# Side-chain chemistry of a minibinder against the sigma factor SigS

This site on the bacterial RNA polymerase sigma factor SigS posed a mixed chemical problem. Its helices presented leucines and isoleucines along with charged side chains, and a loop added polar groups. A binder had to cover the greasy surface while compensating any polar group it stripped of water. All structures and binding outcomes described here were computed, not measured.

The target sequence: MIINEQKYIDNIADKGVRNRKDLDVFFNQYYAVFVSFACRYCLNEEEARDIVQDVFVSFWEQRMNFTSILTIKAFFYRSISNRILNYLRHEEVKSRYAESQLKKIQSEEFIQESVIREEVSCMIHKKIKELTPREQEVILLSLQNKSNQEIADLLSLSVPTVKTHKMHAYARLRAELEELRFLLLIL

The starting design, an 88-residue minibinder: PSKEELLEEYFEKAVKVKDKGGMPLQSEKTYEDFRKDFRDDFEEAIEAYKKEHGKEELSEEEYRKVLWRDLLQPVMIEVTLYIYQFSN

Co-folded model of the target and the binder:
């Protein structure tokens, strides 16, 4: 019988990460999100993964300082941002965009616990709804692992038309997510 | 590494991102459909890159740039949206 990970997530929200099992559950839930965030700014995936893994090690040493999931997430995004900035400077990589975005993430004005969580959810749903109706339908089906052909069949579109909608949707989501970067930090 | 080897490398990365993000490709059909779409999207992205830069052949670095920007990053965006929609 598969263990109910929701029970462990609920424990982490109330008590933080207390032991290795809590860490494994948190890792399984959030690792991909943190790597996805880091990949926006790193030169390659391996560097992004290394940074995130280093932050997990650092978090483990400090775990008892955190008693809510929101403060744990905030620690991760700030720590990842710090390490990315140091990495870019050490590699002598100049990126005005990356520096501007990552410095905003490090602002102390950036984090408030419960209000930010609700605002993040609301703003993400708003951004999805700002896509055209067809873009929304295509994206939501893609989130179900539907192939381009399956999506085309379901929506009565051609495969080339599905691909065009996907391309436009991802281009817009990428741009909108840059405006919503603080929202990704709280998740 | 050949174009095909690079494609396979990045396809494997995309599958791992989906697996770890809670969007596993649960059947052989779903896996093969994703592989086909990934390859088709790659070929289209390469041709668009060639036209944009006036080139007939791409370097390894250029193939990796297209694979990263146009193939792997979209998968990461999808996984992020997926995780966020179910984290409430």
């Amino acid at each position: 019988m598969i263990i109910n990970e929701q029970k462990y997530i609920d424990n982490i929200a109330d008590k933080g990460v207390r032991n290795r099992k809590d860490l494994d559950v948190f890792f399984n839930q959030y690792y991909a999100v943190f790597v996805s965030f880091a990949c926006r700014y790193c030169l390659n995936e391996e560097e992004a993964r290394d940074i995130v893994q280093d932050v997990f090690v650092s978090f483990w040493e400090q775990r008892m300082n955190f008693t809510s999931i929101l403060t744990i997430k905030a620690f991760f995004y700030r720590s990842i941002s710090n390490r990315i900035l140091n990495y870019l400077r050490h590699e002598e990589v100049k990126s005005r965009y990356a520096e501007s975005q990552l410095k905003k993430i490090q602002s102390e004005e950036f984090i408030q616990e419960s209000v930010i969580r609700e605002e993040v959810s609301c703003m993400i749903h708003k951004k999805i709804k700002e896509l055209t109706p067809r873009e929304q339908e295509v994206i939501l089906l893609s989130l179900q692992n539907k192939s381009n052909q399956e999506i085309a069949d379901l929506l009565s579109l051609s495969v080339p038309t599905v691909k065009t909608h996907k391309m436009h949707a991802y281009a817009r989501l990428r741009a909108e997510l840059e405006e919503l970067r603080f929202l990704l930090l709280i998740l | 590494p050949s174009k095909e080897e690079l494609l396979e490398e990045y396809f494997e990365k995309a599958v791992k991102v989906k697996d770890k993000g809670g969007m596993p490709l649960q059947s052989e059909k779903t896996y093969e459909d994703f592989r086909k779409d990934f390859r088709d999207d790659f070929e289209e992205a390469i041709e668009a890159y060639k036209k944009e830069h006036g080139k007939e052949e791409l370097s390894e670095e250029e193939y990796r740039k297209v694979l990263w920007r146009d193939l792997l990053q979209p998968v990461m965006i999808e996984v992020t949206l997926y995780i966020y929609q179910f984290s409430n």

Each variant was made from, and compared with, the best design up to that point, called the baseline.

## 1. D40→T

The swap D40→T, in the binder's second helix, left computed binding about where it was. Aspartate had only grazed the target's K163, and threonine did the same, suggesting that this charge contributed little. New contacts elsewhere, from binder V17 to target L187 and binder Q73 to target R174, brought no net gain. The starting design remained the baseline.

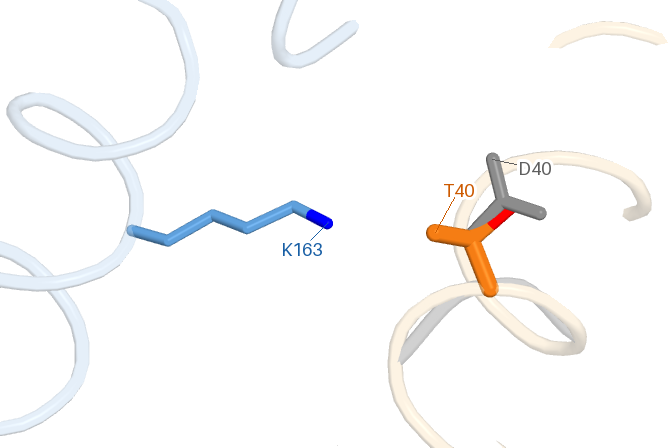
D40→T near target K163, with the old binder laid onto the new pose, the old side chain gray, the new one orange and the target residue blue. Throughout, dashed lines are the polar contacts of just the one model drawn; the text counts only contacts that most of the models share.

## 2. V17→Y

With V17→Y in the first helix, the variant came out level in the prediction and was set aside. Valine had no lasting contact with the target, and the larger tyrosine just brushed target L184 and L187. Binder W68 also settled against target R181. These additions were apparently too marginal to matter.

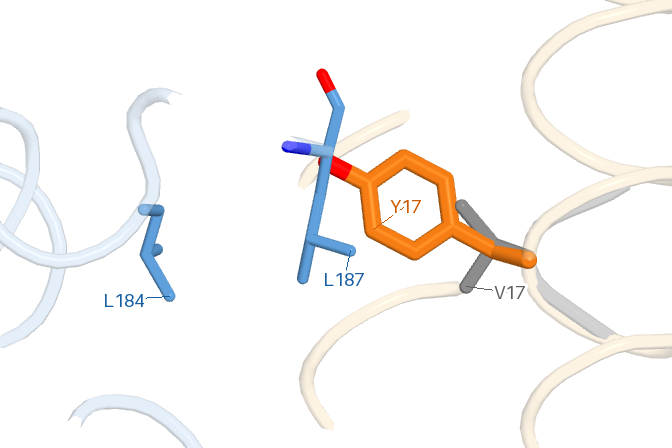
V17→Y with target L184 and L187, the old binder overlaid on the new pose.

## 3. M76→A

Predicted affinity held steady after M76→A in the third helix, and the baseline stood. Methionine had no consistent partner on the target, so trimming it probably sacrificed little. Alanine lightly touched target L184, while binder E78 gained packing against target S142.

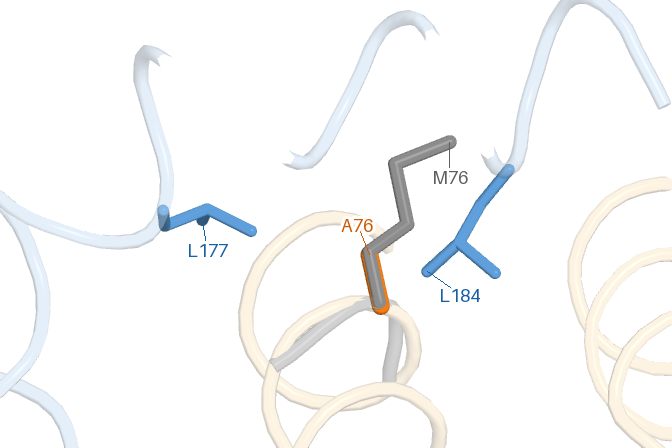
M76→A with target L177 and L184, the old binder overlaid on the new pose.

## 4. K29→S/R69→K

The pair K29→S/R69→K was predicted neither to stabilize nor to destabilize the complex, and was not kept. In the second helix, serine gave up the lysine's salt bridge to target E150. In the third, arginine had skimmed target R174, whereas lysine lay against it, bringing two positive charges close. The salt bridge seemed dispensable, although the two swaps could have offset each other.

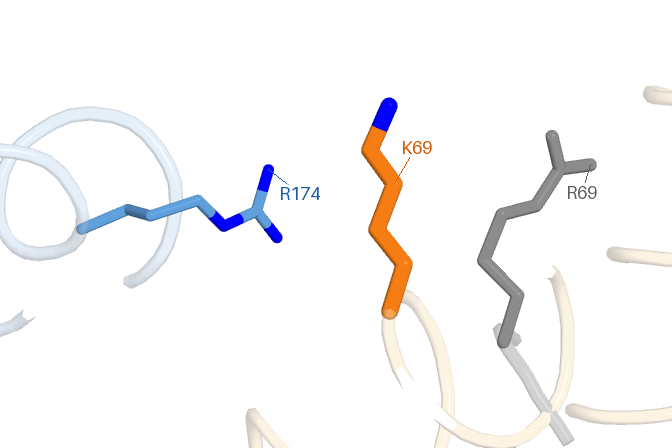
R69→K beside target R174.

## 5. R64→D

Reversing a third-helix charge with R64→D made no appreciable difference to computed binding. Neither residue kept up a contact with the target. The binder shifted its pose, its W68 meeting target R181 and its D70 forming a salt bridge with target R174, but the new arrangement did not displace the baseline.

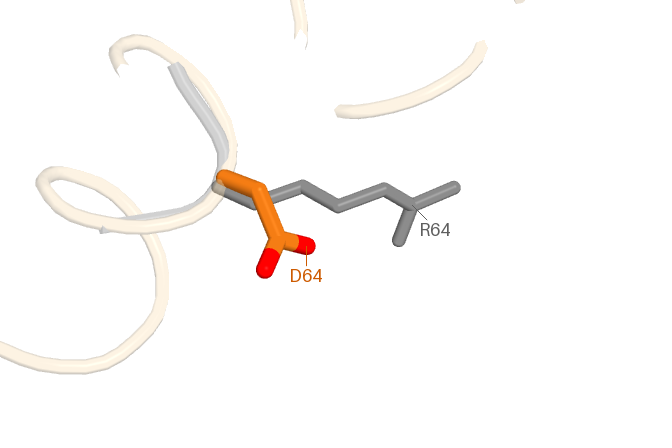
R64→D, the old binder overlaid on the new pose, with no target residue near enough to draw.

## 6. E44→K

E44→K, a charge reversal in the second helix, was predicted to destabilize the complex severely and was rejected. Glutamate had formed a salt bridge with target K163. With lysine, the binder could not be placed reliably, so its contacts were unknown. The likely cause was that an attraction had become a repulsion.

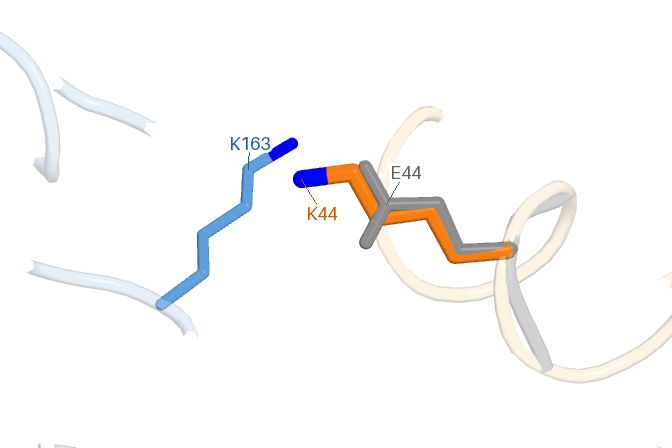
E44→K with target K163, the variant laid onto the earlier design's pose.

## 7. M23→R/Y82→L

The variant M23→R/Y82→L came out behind in the prediction and was dropped. In the loop after the first helix, methionine had rested against target L143. Arginine hydrogen-bonded to that residue's backbone instead, while keeping its own backbone bond to target N145. Binder P24 lost its bond to that asparagine, and binder E78 gained contact with target S142.

In the third helix, tyrosine and leucine alike only grazed target L143. The disturbed loop was therefore the more plausible cause, though neither swap was tested alone.

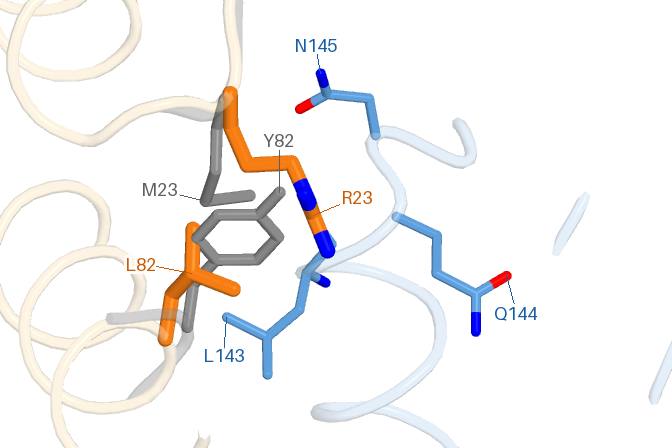
M23→R/Y82→L with target L143, Q144 and N145, the old binder overlaid on the new pose.

## 8. I77→A

Shortening a third-helix side chain with I77→A left predicted affinity essentially unchanged. Isoleucine had sat against target Y170, L173 and R174, whereas alanine met only target L177. Binder P74 also lost target Y170, while binder E78 gained target S142. The contacts did not explain why so much packing could go without cost. The baseline kept its isoleucine.

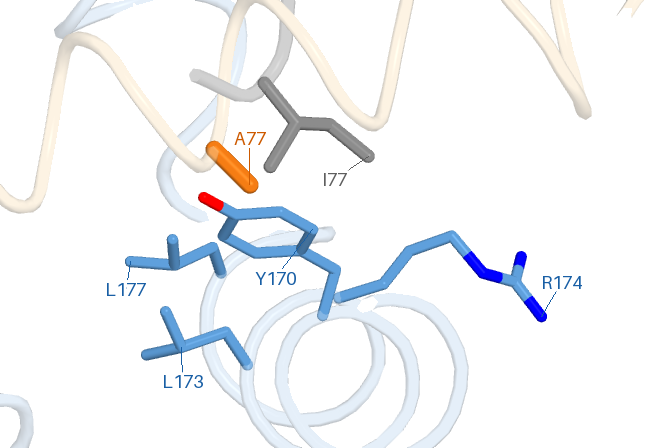
I77→A among target Y170, L173, R174 and L177.

## 9. D37→L/V79→A

Computed binding went down sharply with D37→L/V79→A, and the pair was discarded. The second-helix aspartate had lain against target N148 and hydrogen-bonded to its backbone, while the third-helix valine had no regular target contact. No trustworthy pose emerged for the variant. A leucine side chain cannot form that hydrogen bond, which offered an explanation, but a contribution from the alanine could not be excluded.

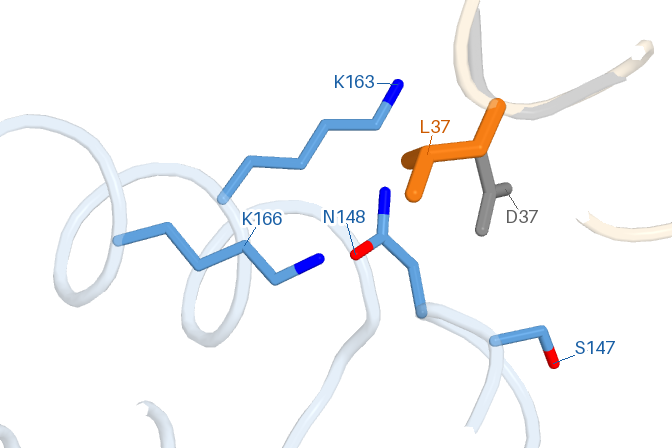
D37→L with target S147, N148, K163 and K166, the variant laid onto the earlier design's pose.

## 10. T30→Q

With T30→Q in the second helix, predicted affinity rose. Threonine had lightly touched target N145, and glutamine brushed both that residue and target Q144. A longer amide side chain may have suited this amide-rich patch, but such faint contacts did not fully account for the gain. This variant became the baseline.

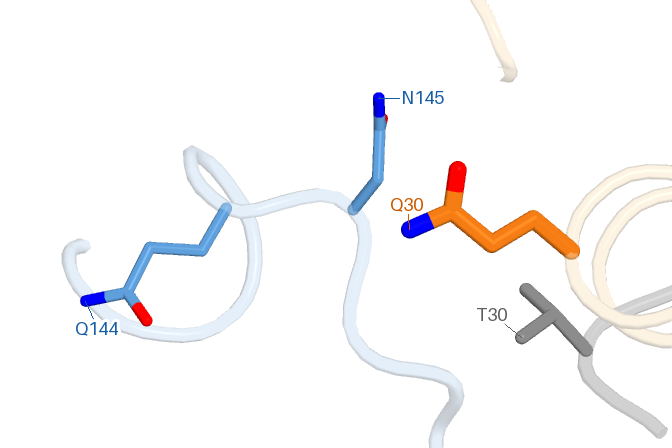
T30→Q beside target Q144 and N145.

## 11. E44→D/Q73→E

E44→D/Q73→E tied with the new baseline in the prediction and was not carried forward. The shorter aspartate preserved the salt bridge to target K163. Given the lysine result, charge seemed to matter more than length at binder position 44. In the third helix, glutamine had skimmed target R174 and E178, whereas glutamate packed against the arginine and formed a salt bridge with it, without net benefit to the pair.

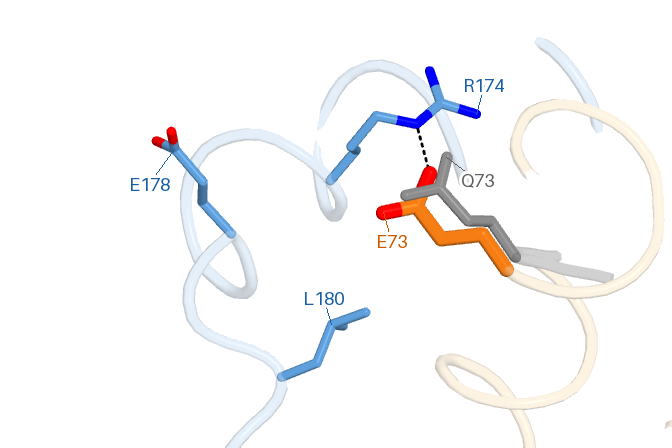
Q73→E with target R174, E178 and L180.

## 12. D37→Q

The single swap D37→Q scored far below the baseline in the prediction and was rejected. Aspartate had bonded to the backbone of target N148, but the glutamine variant had no dependable placement. Glutamine can form hydrogen bonds, yet it is longer and neutral, so polarity alone appeared insufficient here.

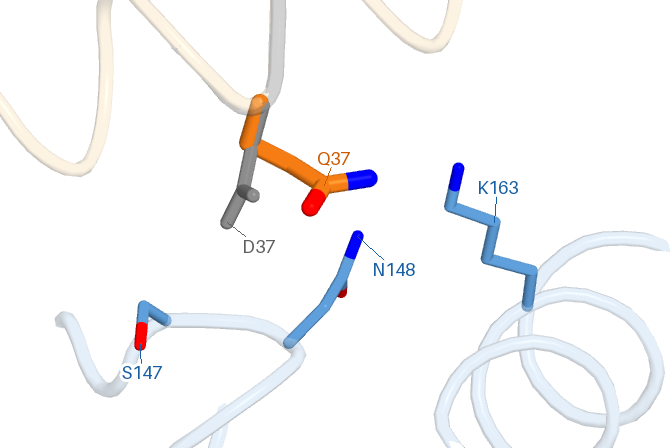
D37→Q with target S147, N148 and K163, the variant laid onto the earlier design's pose.

## 13. D37→T

After D37→T, predicted affinity fell steeply, and aspartate stayed. Threonine scarcely reached target N148 and made no hydrogen bond to its backbone, while binder L25 lost its packing against target N145. Together, the leucine, glutamine and threonine variants suggested that this position needed the particular reach and charge of aspartate, a good acceptor for a backbone NH.

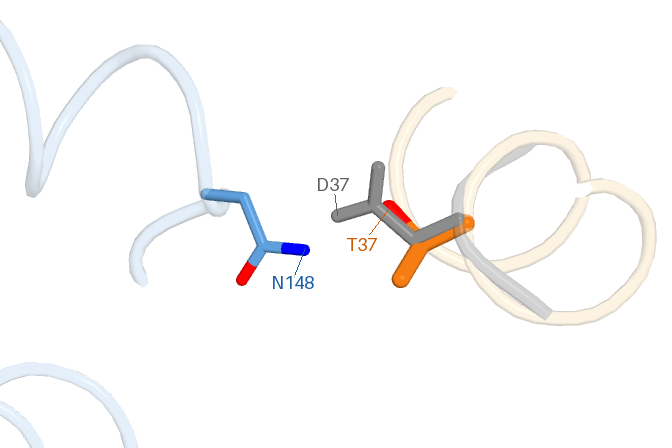
D37→T with target N148, the old binder overlaid on the new pose.

## 14. Q85→L

Q85→L, near the end of the third helix, left computed binding much the same. Glutamine had made glancing contact with target H125, I128, L140 and L143. Leucine nestled against target I124, H125 and I128, a reasonable hydrophobic match, and the contacts did not reveal why this brought no gain. Glutamine was retained.

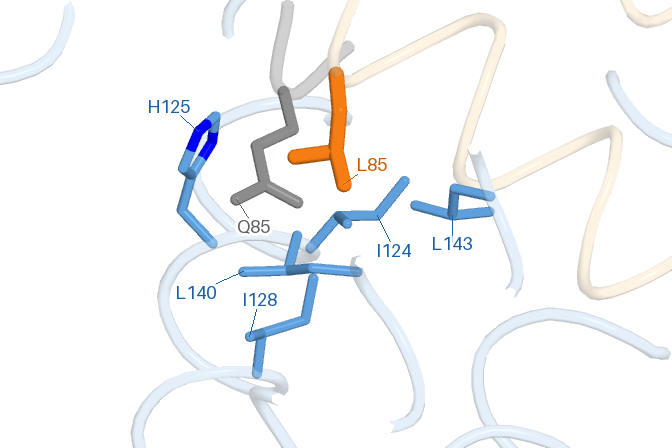
Q85→L among target I124, H125, I128, L140 and L143.

## 15. V79→Y

V79→Y in the third helix was predicted to destabilize the complex and was dropped. Neither side chain maintained a target contact, so the interface offered no direct explanation. The bulky ring may have disturbed the binder's own packing.

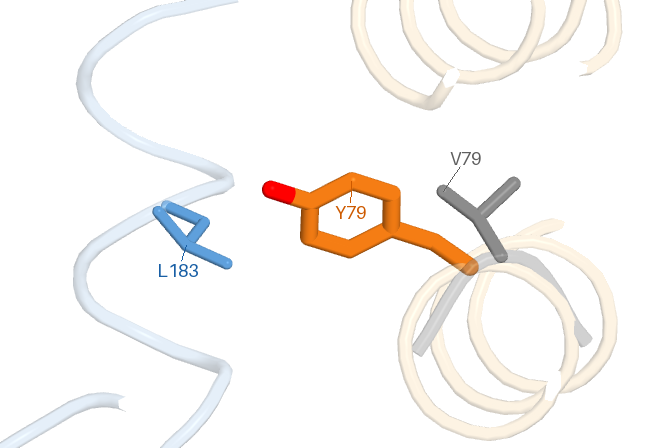
V79→Y with target L183, the old binder overlaid on the new pose.

## 16. T80→E

The third-helix swap T80→E came out behind in the prediction, leaving the baseline in place. Threonine had grazed target I124 and L184, while glutamate grazed target R117, V120 and I124 in a shifted pose. Binder Y84 traded target R117 and V120 for target H125, and binder W68 picked up target L185. A charge beside this largely hydrophobic surface was probably costly and may have driven the shift.

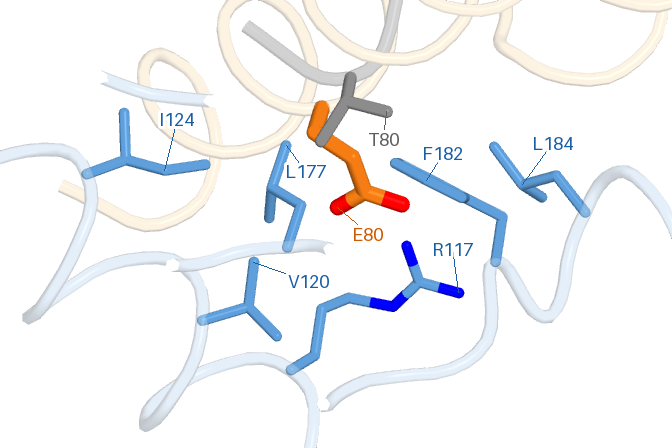
T80→E with target R117, V120, I124, L177, F182 and L184.

## 17. E78→L/L81→I

Computed binding went up with E78→L/L81→I, both in the third helix. Glutamate had hydrogen-bonded to target S142 and Y170 and leaned on target L143 and Y170. Its replacement, leucine, packed against target S142 and L143. At binder position 81, isoleucine kept target I124 and L143 but exchanged target L173 for I128.

Elsewhere, the binder's R69 backbone and Q73 gained hydrogen bonds to target R174, and binder Q85 gained one to the backbone of target S121, while binder I77 lost target L177. Removing a carboxylate from greasy surroundings may have outweighed its lost hydrogen bonds, but neither swap could be credited alone. Both joined T30→Q in the baseline.

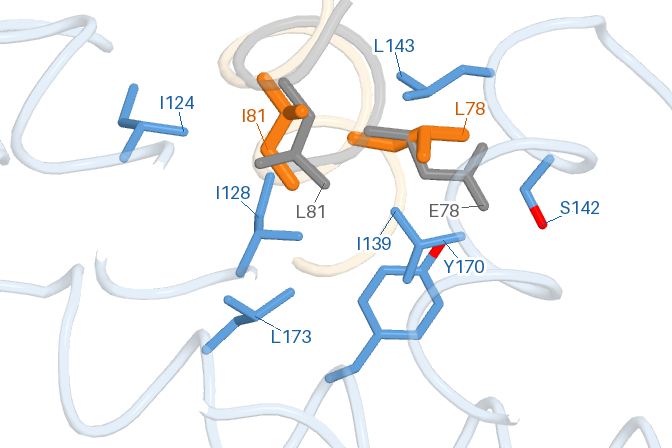
E78→L/L81→I among target I124, I128, I139, S142, L143, Y170 and L173.

## 18. Y84→R/Q85→H

Y84→R/Q85→H, at the end of the third helix, scored below the baseline in the prediction and was not kept. Tyrosine had covered target R117, V120, S121, I124 and L183, with a backbone hydrogen bond to the serine. Arginine retained only packing against that serine. Glutamine had hydrogen-bonded to target S121 and rested on target I124, whereas histidine found no stable partner.

Binder T80 gained contact with target I124, but binder Q73 lost its bond to target R174. Lost aromatic packing and lost hydrogen bonds could each have contributed.

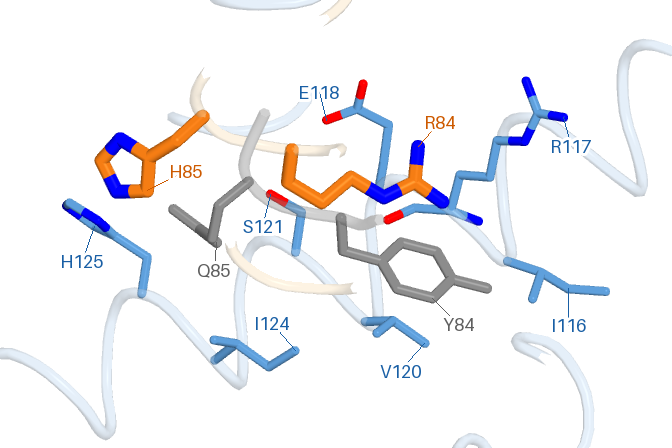
Y84→R/Q85→H with target I116, R117, E118, V120, S121, I124 and H125.

## What the predictions favored

The best design was variant 17, carrying T30→Q/E78→L/L81→I. It came out far ahead of the start in the prediction, with a confidently modelled interface.

Its sequence: PSKEELLEEYFEKAVKVKDKGGMPLQSEKQYEDFRKDFRDDFEEAIEAYKKEHGKEELSEEEYRKVLWRDLLQPVMILVTIYIYQFSN

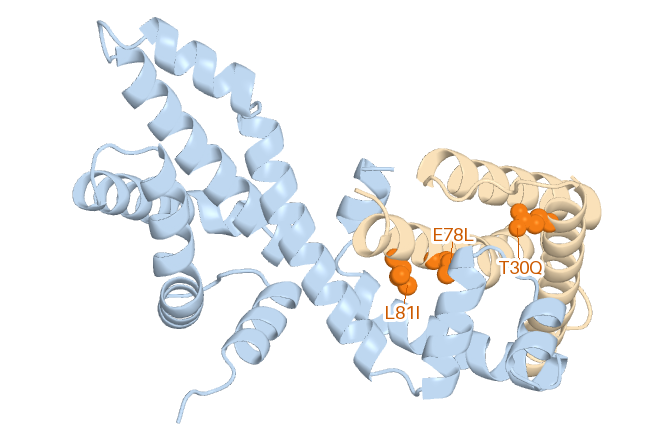
The whole final complex, with the target pale blue, the binder pale orange and the side chains that differ from the start as orange spheres.

On the binder's second helix, the predictions favored two acidic anchors: aspartate at 37 for the backbone of target N148, and either acid at 44 for target K163. Glutamine was preferred to threonine at binder position 30, beside target Q144 and N145. The binder's loop held that asparagine through backbone bonds, with its M23 against target L143.

On the third helix, the predictions favored binder L78 and I81 together, facing the surface around target I124, I128 and L143. They also preferred keeping the binder's aromatic Y84 together with Q85 near target V120, S121 and I124, although leucine was tolerated at 85 in an earlier baseline.

The swaps most clearly to avoid were replacing binder D37 and putting a positive charge at 44. Tyrosine at binder position 79, glutamate at 80, and the pairs M23→R/Y82→L and Y84→R/Q85→H carried smaller predicted costs. Extra contacts alone were a poor guide, since several variants gained packing or a salt bridge with no rise in predicted affinity.